# Fitting a minibinder to the helical surface of HptB

The site on HptB, a histidine phosphotransfer protein from Marinagarivorans, posed a problem of mixed chemistry. Its helices carried leucines and valines close beside charged and polar side chains. A binder must cover such nonpolar surface without stripping water from polar groups and leaving them unpaired.

The target sequence, possibly one domain of the protein: MESVNLGVLAELKELLAEGFEVLVERFILDGQARIDKMQEALSAGSAEVLYAEAHGLKGSSRNVGANLLADYCGQLEAMGHAQNLAGAEPIFSAVVKEFSAVCQALQDFSVA

The starting 65-residue minibinder: MSKEDRALERLIKNPDPDNDFNYLLYKLAYKVFAKNGEHGEIFERFKEIIEDYEKKKKKKKKKKQ

Backbone model:
């Protein structure tokens, strides 16, 4: 699965015009903040915070065409909802790695 | 169906009123459509989603006070 669907990005750029660059910047800043809070939630064992932040990043990821990132976030979301964080660390590591790849793809698309 | 209409349909397929990024995305799209004067059925559904986001954010703000 590719990190970002380029067809979706092309449609978004057409829709948003100059606002597309604002969206990319906000996705990166917002996503990093959510990832930081997910790390804090895992360290504290806070299923509620993990659920909320994973849910948010999942939604953001879907809207920019980042389906793999959204799938990883969905797994963390389900674990937080179930109040069962066993096994969350490797999934969170996948989220961090995939978020980085998505940000790179968005930035590359934005300057092209 | 235009590229813009396809993008809007995708966005309204999975609305999430608690997601501030989605709210920004919807407001950016709304601003472009309002500026261009396009006000079809897809735009009106989009406007309703934005209004729901705004109502929900106001309720959350009151709860935190």
């Amino acid at each position: 699965m590719e990190s970002v669907n380029l067809g979706v990005l092309a449609e978004l750029k057409e829709l948003l015009a100059e606002g597309f660059e604002v969206l990319v910047e906000r996705f990166i800043l917002d996503g990093q903040a959510r990832i930081d809070k997910m790390q804090e939630a895992l360290s504290a064992g806070s299923a509620e915070v993990l659920y909320a932040e994973a849910h948010g990043l999942k939604g953001s990821s879907r809207n920019v065409g980042a389906n793999l990132l959204a799938d990883y976030c969905g797994q963390l979301e389900a674990m937080g909802h179930a109040q069962n964080l066993a096994g969350a660390e490797p999934i969170f590591s996948a989220v961090v790695k995939e978020f980085s790849a998505v940000c790179q793809a968005l930035q590359d698309f934005s300057v092209a | 169906m235009s590229k813009e209409d396809r993008a809007l349909e995708r966005l309204i397929k999975n609305p999430d009123p608690d997601n501030d990024f989605n709210y920004l995305l919807y407001k950016l799209a709304y601003k472009v459509f309002a500026k261009n004067g396009e006000h079809g059925e897809i735009f009106e559904r989009f406007k309703e989603i934005i209004e729901d986001y705004e109502k929900k954010k106001k309720k959350k703000k009151k709860k935190k006070q």

All structures and binding effects described here were computed, and none was measured. The starting design could not be placed on the target with confidence. Each variant was made by editing the current lead, meaning the best binder up to that point.

## 1. Glu4 to Ala

Changing Glu4 to Ala was predicted to stabilize the complex. The binder now took a defined position, with Ala4, in its first helix, lying against target Glu14 and Leu15 and hydrogen-bonding through its backbone to that glutamate. Removing an acid beside another acid probably relieved repulsion, and the small methyl group may have allowed a closer approach. This variant became the current lead.

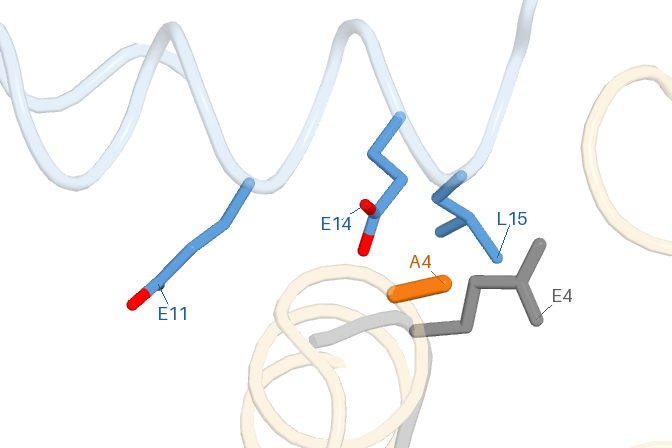
Glu4 to Ala near target Glu11, Glu14 and Leu15, with the old side chain gray, the new one orange and target residues blue. In every panel, a dashed line is a polar contact in that particular model; the description keeps to bonds found in a majority of the models.

## 2. Asn19 to Gly and Val32 to Glu

Asn19 to Gly with Val32 to Glu scored about level with the current lead, which stayed in place. In the binder's loop, glycine gave up the asparagine's hydrogen bonds to target Ser60 and the Gly56 backbone. In the second helix, Glu32 kept valine's contact with target Leu16 and also reached Ala17. The two effects may have been small, or may have cancelled.

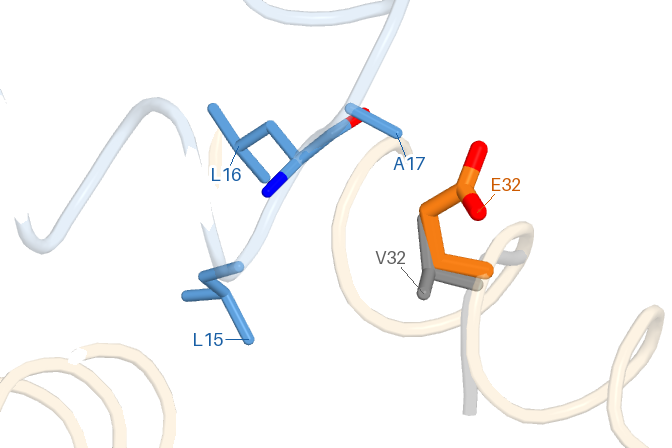
Val32 to Glu beside target Leu15, Leu16 and Ala17.

## 3. Lys3 to Phe and Ala29 to Ile

Lys3 to Phe and Ala29 to Ile were together predicted to be tolerated, without a clear gain. Lys3 had lain against target Glu11 and Glu14, whereas phenylalanine met the nonpolar Val8, Leu12 and Leu15. Ile29, like alanine, touched target Leu15.

The pose shifted: binder Ala4 lost its contacts, while binder Arg10, Asp16 and Leu28 picked up target Asn63, His55 and Leu16, respectively. This looked like an even trade, and neither edit was kept.

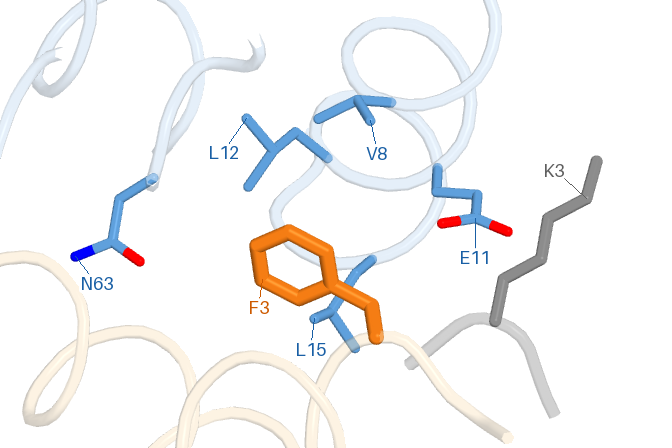
Lys3 to Phe near target Val8, Glu11, Leu12 and Leu15, with the old binder laid onto the new pose.

## 4. Ala4 to Val and Asn22 to Asp

With Ala4 to Val and Asn22 to Asp, predicted affinity was lower. No reliable pose remained, and the pair was dropped. Branched valine may have crowded target Glu14 and Leu15, where alanine had fitted. Alternatively, aspartate, which lacks an amide donor, may have disturbed the hydrogen bond from binder Asn22 to target Asn63.

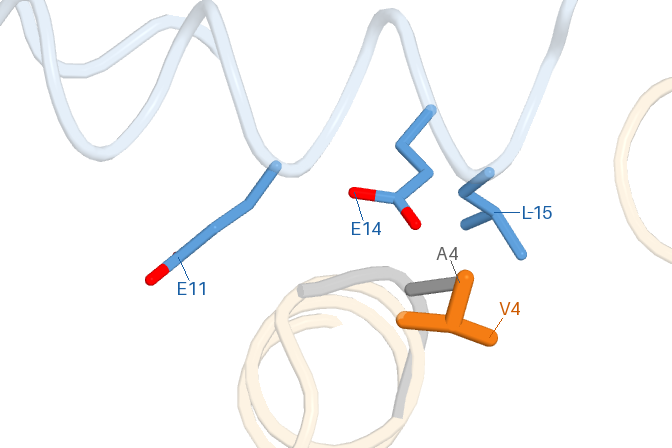
Ala4 to Val beside target Glu11, Glu14 and Leu15.

## 5. Ala7 to Gln

Ala7 to Gln was predicted to be damaging and was discarded. On the first helix, the alanine had nestled among target Glu11, Leu12 and Leu15, but with glutamine the binder's placement became uncertain. This lone edit suggested that a longer, polar side chain fitted poorly so close to two leucines.

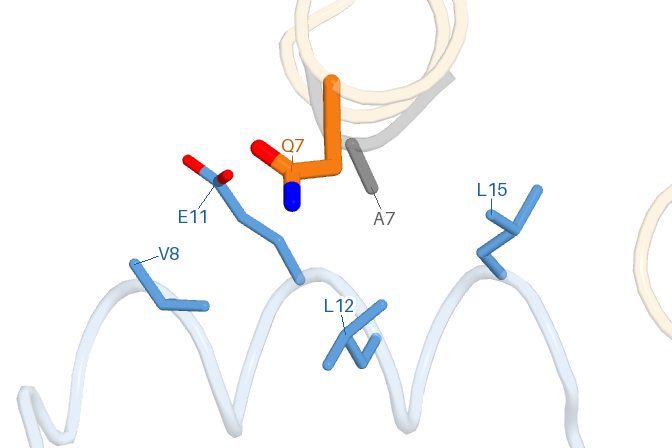
Ala7 to Gln among target Val8, Glu11, Leu12 and Leu15.

## 6. Leu11 to His and Phe33 to Tyr

The variant carrying Leu11 to His and Phe33 to Tyr scored below the current lead and was set aside. Binder Leu11 had only grazed target Leu15 and Asn63, while binder Phe33 had rested on that same leucine. Afterwards there was no dependable pose. Both edits added polarity near nonpolar surface, a plausible cost, though their shares could not be separated.

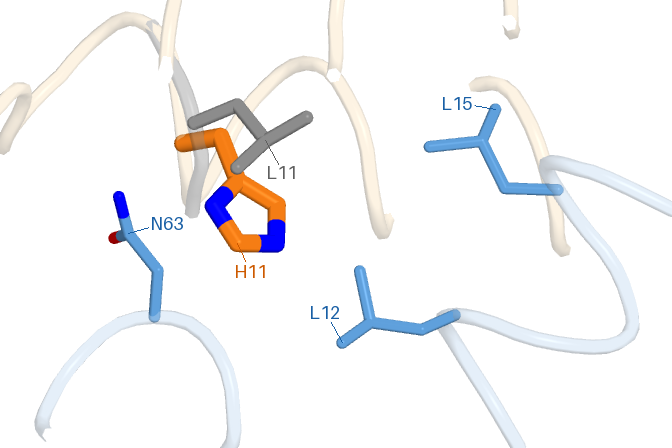
Leu11 to His near target Leu12, Leu15 and Asn63.

## 7. Arg10 to Lys and Leu28 to Gly

Arg10 to Lys with Leu28 to Gly was predicted to destabilize the complex severely. Arg10 had touched target Val8 and formed a salt bridge with Glu11, and binder Leu28 had covered target Gly19, Val22 and Leu23. The variant had no settled placement and was rejected. Lysine kept the charge, whereas glycine removed a whole side chain and tends to loosen helices, making it the likelier, though unproven, cause.

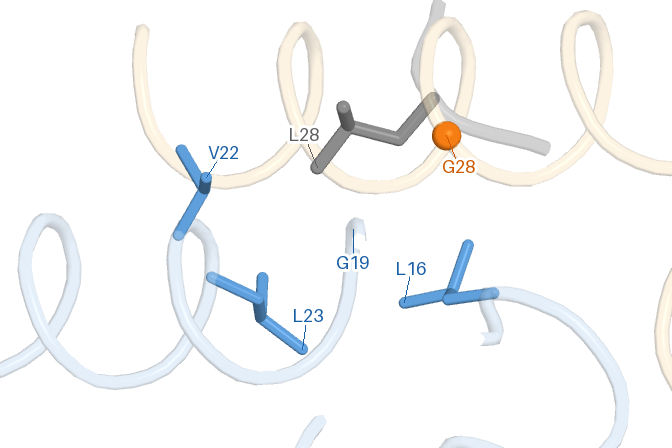
Leu28 to Gly opposite target Leu16, Gly19, Val22 and Leu23.

## 8. Leu11 to Ser and Val32 to Thr

After Leu11 to Ser and Val32 to Thr, the binder was predicted to bind worse, so neither edit was retained. Its position on the target was again unclear. Threonine brought a hydroxyl where valine had met target Leu16, and serine replaced a leucine that had brushed target Leu15 and Asn63. Both polar replacements of binder Leu11 had accompanied losses, but neither was tested alone.

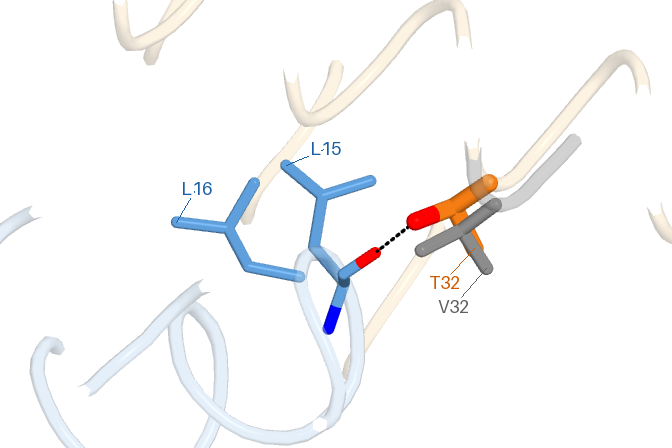
Val32 to Thr beside target Leu15 and Leu16.

## 9. Pro15 to Phe and Asn36 to Arg

Pro15 to Phe with Asn36 to Arg scored far above the current lead and replaced it. Asn36, in the second helix, had made no lasting contact, but the longer arginine hydrogen-bonded to the backbone of target Glu14. Its charge may also have suited this acidic stretch. Binder Leu8 additionally gained contact with target Leu15. The binder's loop position 15 had no stable target partner before or after, so any contribution from it was presumably indirect.

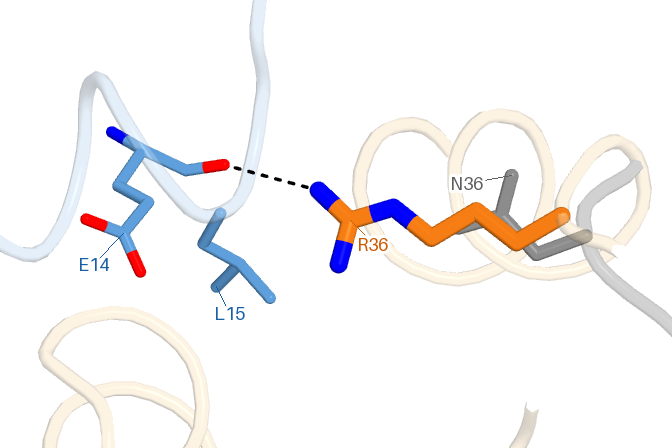
Asn36 to Arg near target Glu14 and Leu15.

## 10. Lys3 to His and Ala29 to Ile

Predicted affinity was far lower with Lys3 to His and Ala29 to Ile, and both were dropped. Lys3 had lain along target Ala10, Glu11 and Glu14, and binder Ala29 against target Leu15. No trustworthy pose survived. Losing positive charge beside the glutamates, or adding bulk against the leucine, could have hurt. Yet Ile29 had been tolerated alongside Phe3 in an earlier lead, so the cost apparently depended on context.

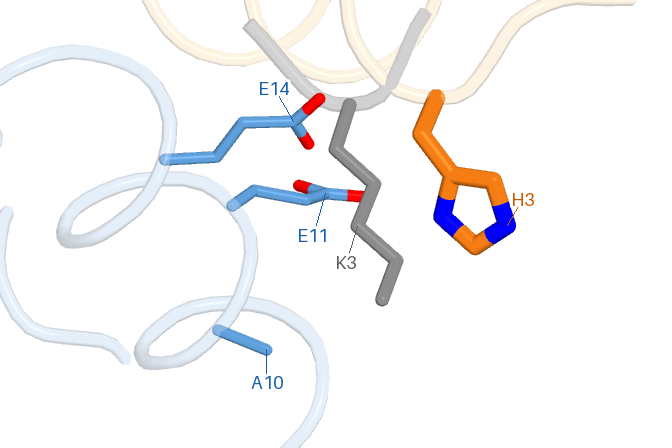
Lys3 to His beside target Ala10, Glu11 and Glu14.

## 11. Asn19 to Gly and His39 to Thr

Combining Asn19 to Gly with His39 to Thr was predicted to destabilize the complex, leaving the current lead unchanged. The loop's hydrogen bond to the target Gly56 backbone disappeared, as did the bond from the binder's Lys3 backbone to target Glu14. Loop position 39 made no persistent contact in either form. The lost bonds may have mattered, although Gly19 had been tolerated in variant 2.

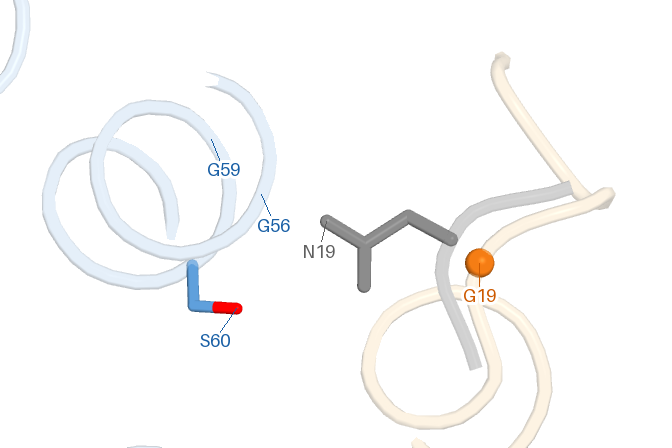
Asn19 to Gly near target Gly56, Gly59 and Ser60.

## 12. Val32 to Met and Phe33 to Ile

Val32 to Met and Phe33 to Ile were jointly predicted to be advantageous, and both were carried forward. Methionine kept valine's contact with target Leu16 and extended to Glu18, while isoleucine took over the ring's contact with target Leu15. Binder Arg36 gained a hydrogen bond to that leucine's backbone. Reshaping this part of the second helix while keeping it nonpolar probably improved the fit, though neither edit could be credited alone.

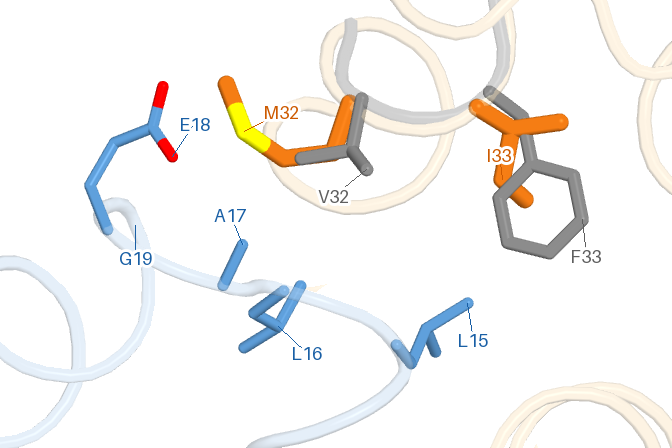
Val32 to Met and Phe33 to Ile along target Leu15 through Gly19.

## 13. Ala29 to Phe and Arg36 to Leu

Ala29 to Phe with Arg36 to Leu scored far below the current lead and was abandoned. The complex could no longer be modelled with confidence. An aromatic ring may have been too large where alanine had met target Leu15, and a leucine side chain could not replace arginine's hydrogen bond to that residue's backbone.

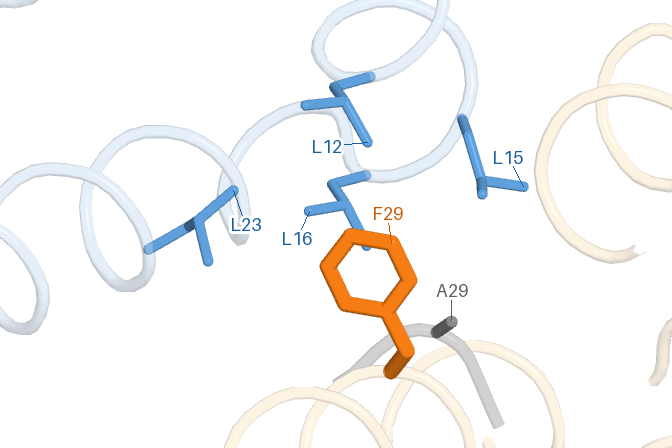
Ala29 to Phe among target Leu12, Leu15, Leu16 and Leu23.

## 14. Phe21 to Tyr and Leu24 to Asp

The variant with Phe21 to Tyr and Leu24 to Asp was predicted to bind worse and was not kept. Phe21, in the second helix, had sat among target Leu23, Arg26, Phe27, Ser60 and Val64. Tyrosine exchanged the Val64 contact for target Asp30, perhaps shifting to accommodate its hydroxyl. Binder Leu24 had leaned on target Arg26, which aspartate scarcely reached despite its complementary charge. A new contact between binder Leu28 and target Leu16 did not compensate.

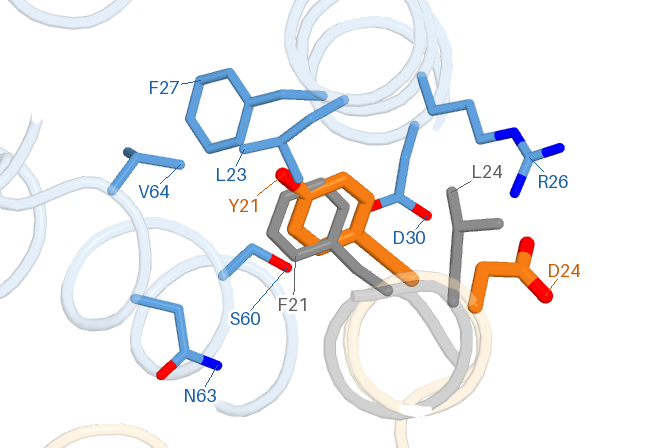
Phe21 to Tyr and Leu24 to Asp near target Leu23, Arg26, Phe27, Asp30 and Val64.

## 15. Leu8 to Tyr and Ala29 to Leu

Leu8 to Tyr with Ala29 to Leu was predicted to be highly damaging and was rejected. Tyrosine lost the hold of binder Leu8 on target Leu15, while binder Leu29 touched target Leu16 as well as Leu15. Binder Lys3 gained a salt bridge to target Glu14, but both it and binder Ala4 lost their backbone hydrogen bonds to that glutamate. The added bulk may have levered the first helix out of position.

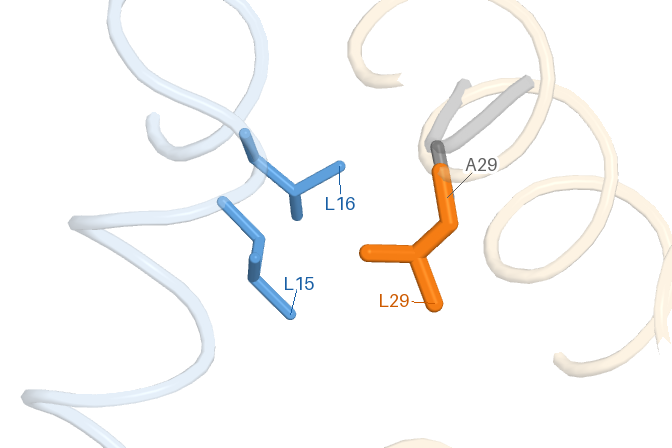
Ala29 to Leu beside target Leu15 and Leu16.

## 16. Leu24 to Glu and Ile42 to Leu

With Leu24 to Glu and Ile42 to Leu, predicted affinity was higher, and this variant became the current lead. Glutamate turned leucine's simple contact with target Arg26 into a salt bridge. Its extra methylene plausibly supplied the reach that aspartate had lacked, although each acid came with another edit. Position 42, in the third helix, had no regular target contact either way. Binder Leu28 gained target Leu16, while binder Leu8 released target Leu15.

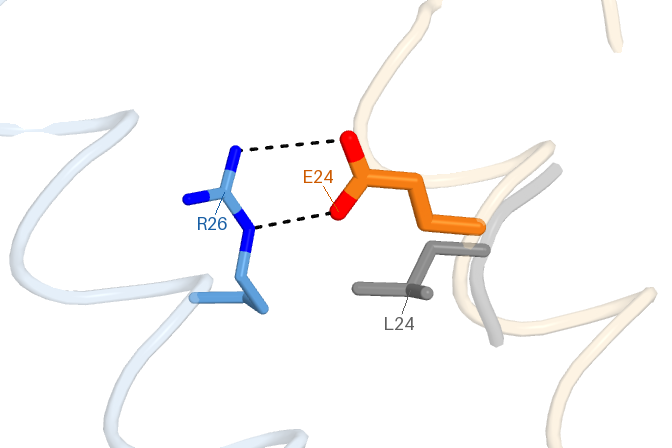
Leu24 to Glu beside target Arg26.

## 17. Asn19 to Gly and His39 to Lys

Asn19 to Gly with His39 to Lys scored far below the current lead and was discarded. The hydrogen bond to the target Gly56 backbone was lost again, and neither residue at binder position 39 engaged the target consistently. Given the milder results with Gly19 earlier, the contacts did not explain the size of this loss.

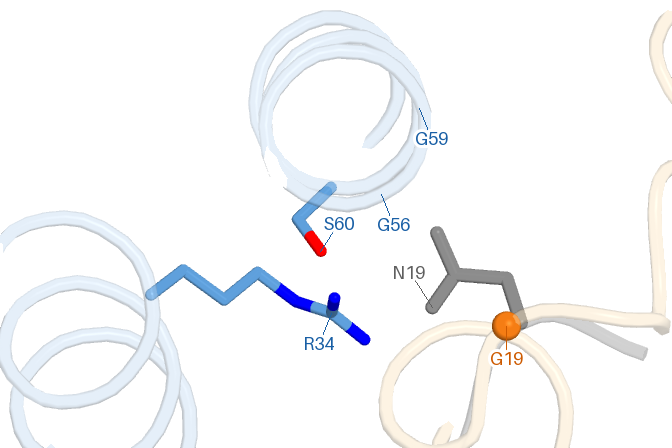
Asn19 to Gly near target Arg34, Gly56, Gly59 and Ser60.

## The final design and the target's preferences

The best design was variant 16, which scored far above the start and had a confidently predicted interface. It carried Glu4 to Ala, Pro15 to Phe, Leu24 to Glu, Val32 to Met, Phe33 to Ile, Asn36 to Arg and Ile42 to Leu.

Its sequence: MSKADRALERLIKNFDPDNDFNYELYKLAYKMIAKRGEHGELFERFKEIIEDYEKKKKKKKKKKQ

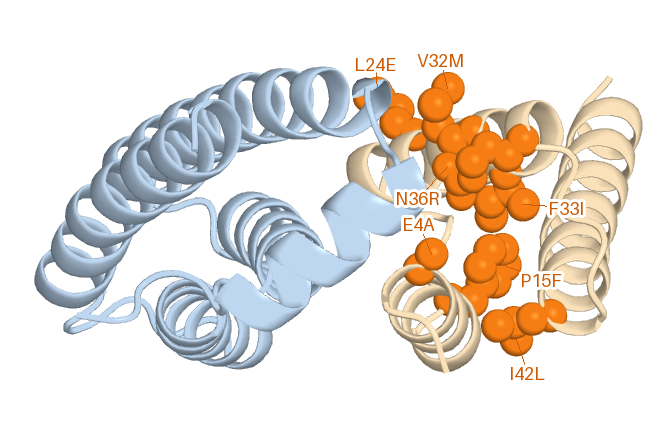
The whole final complex, with the target pale blue, the binder pale orange and side chains that differ from the start as orange spheres.

The predictions favored small residues where the binder approached target Leu15, namely Ala4, Ala7 and, with some dependence on context, Ala29. Larger nonpolar side chains on the binder's second helix (Phe21, Leu25, Leu28, Met32 and Ile33) covered the target surface from Phe27 and Leu23 across to Leu16 and Leu15.

Around that core, the favored design matched charges: binder Lys3, Arg6 and Arg10 faced target Glu11 and Glu14, binder Lys35 met target Glu18, and binder Glu24 reached target Arg26. Binder Asn19 and Arg36 hydrogen-bonded to the target backbone, and binder Asn22 to target Asn63. Some of these roles rested on the modelled structure alone, and most others on paired edits.

The clearest things to avoid were an acid at binder position 4 and a long polar side chain at 7. More tentatively, the predictions disfavored bulk at 29, glycine at 19 or 28, polar residues at 11, tyrosine at 21, a short acid at 24 and the loss of arginine at 36.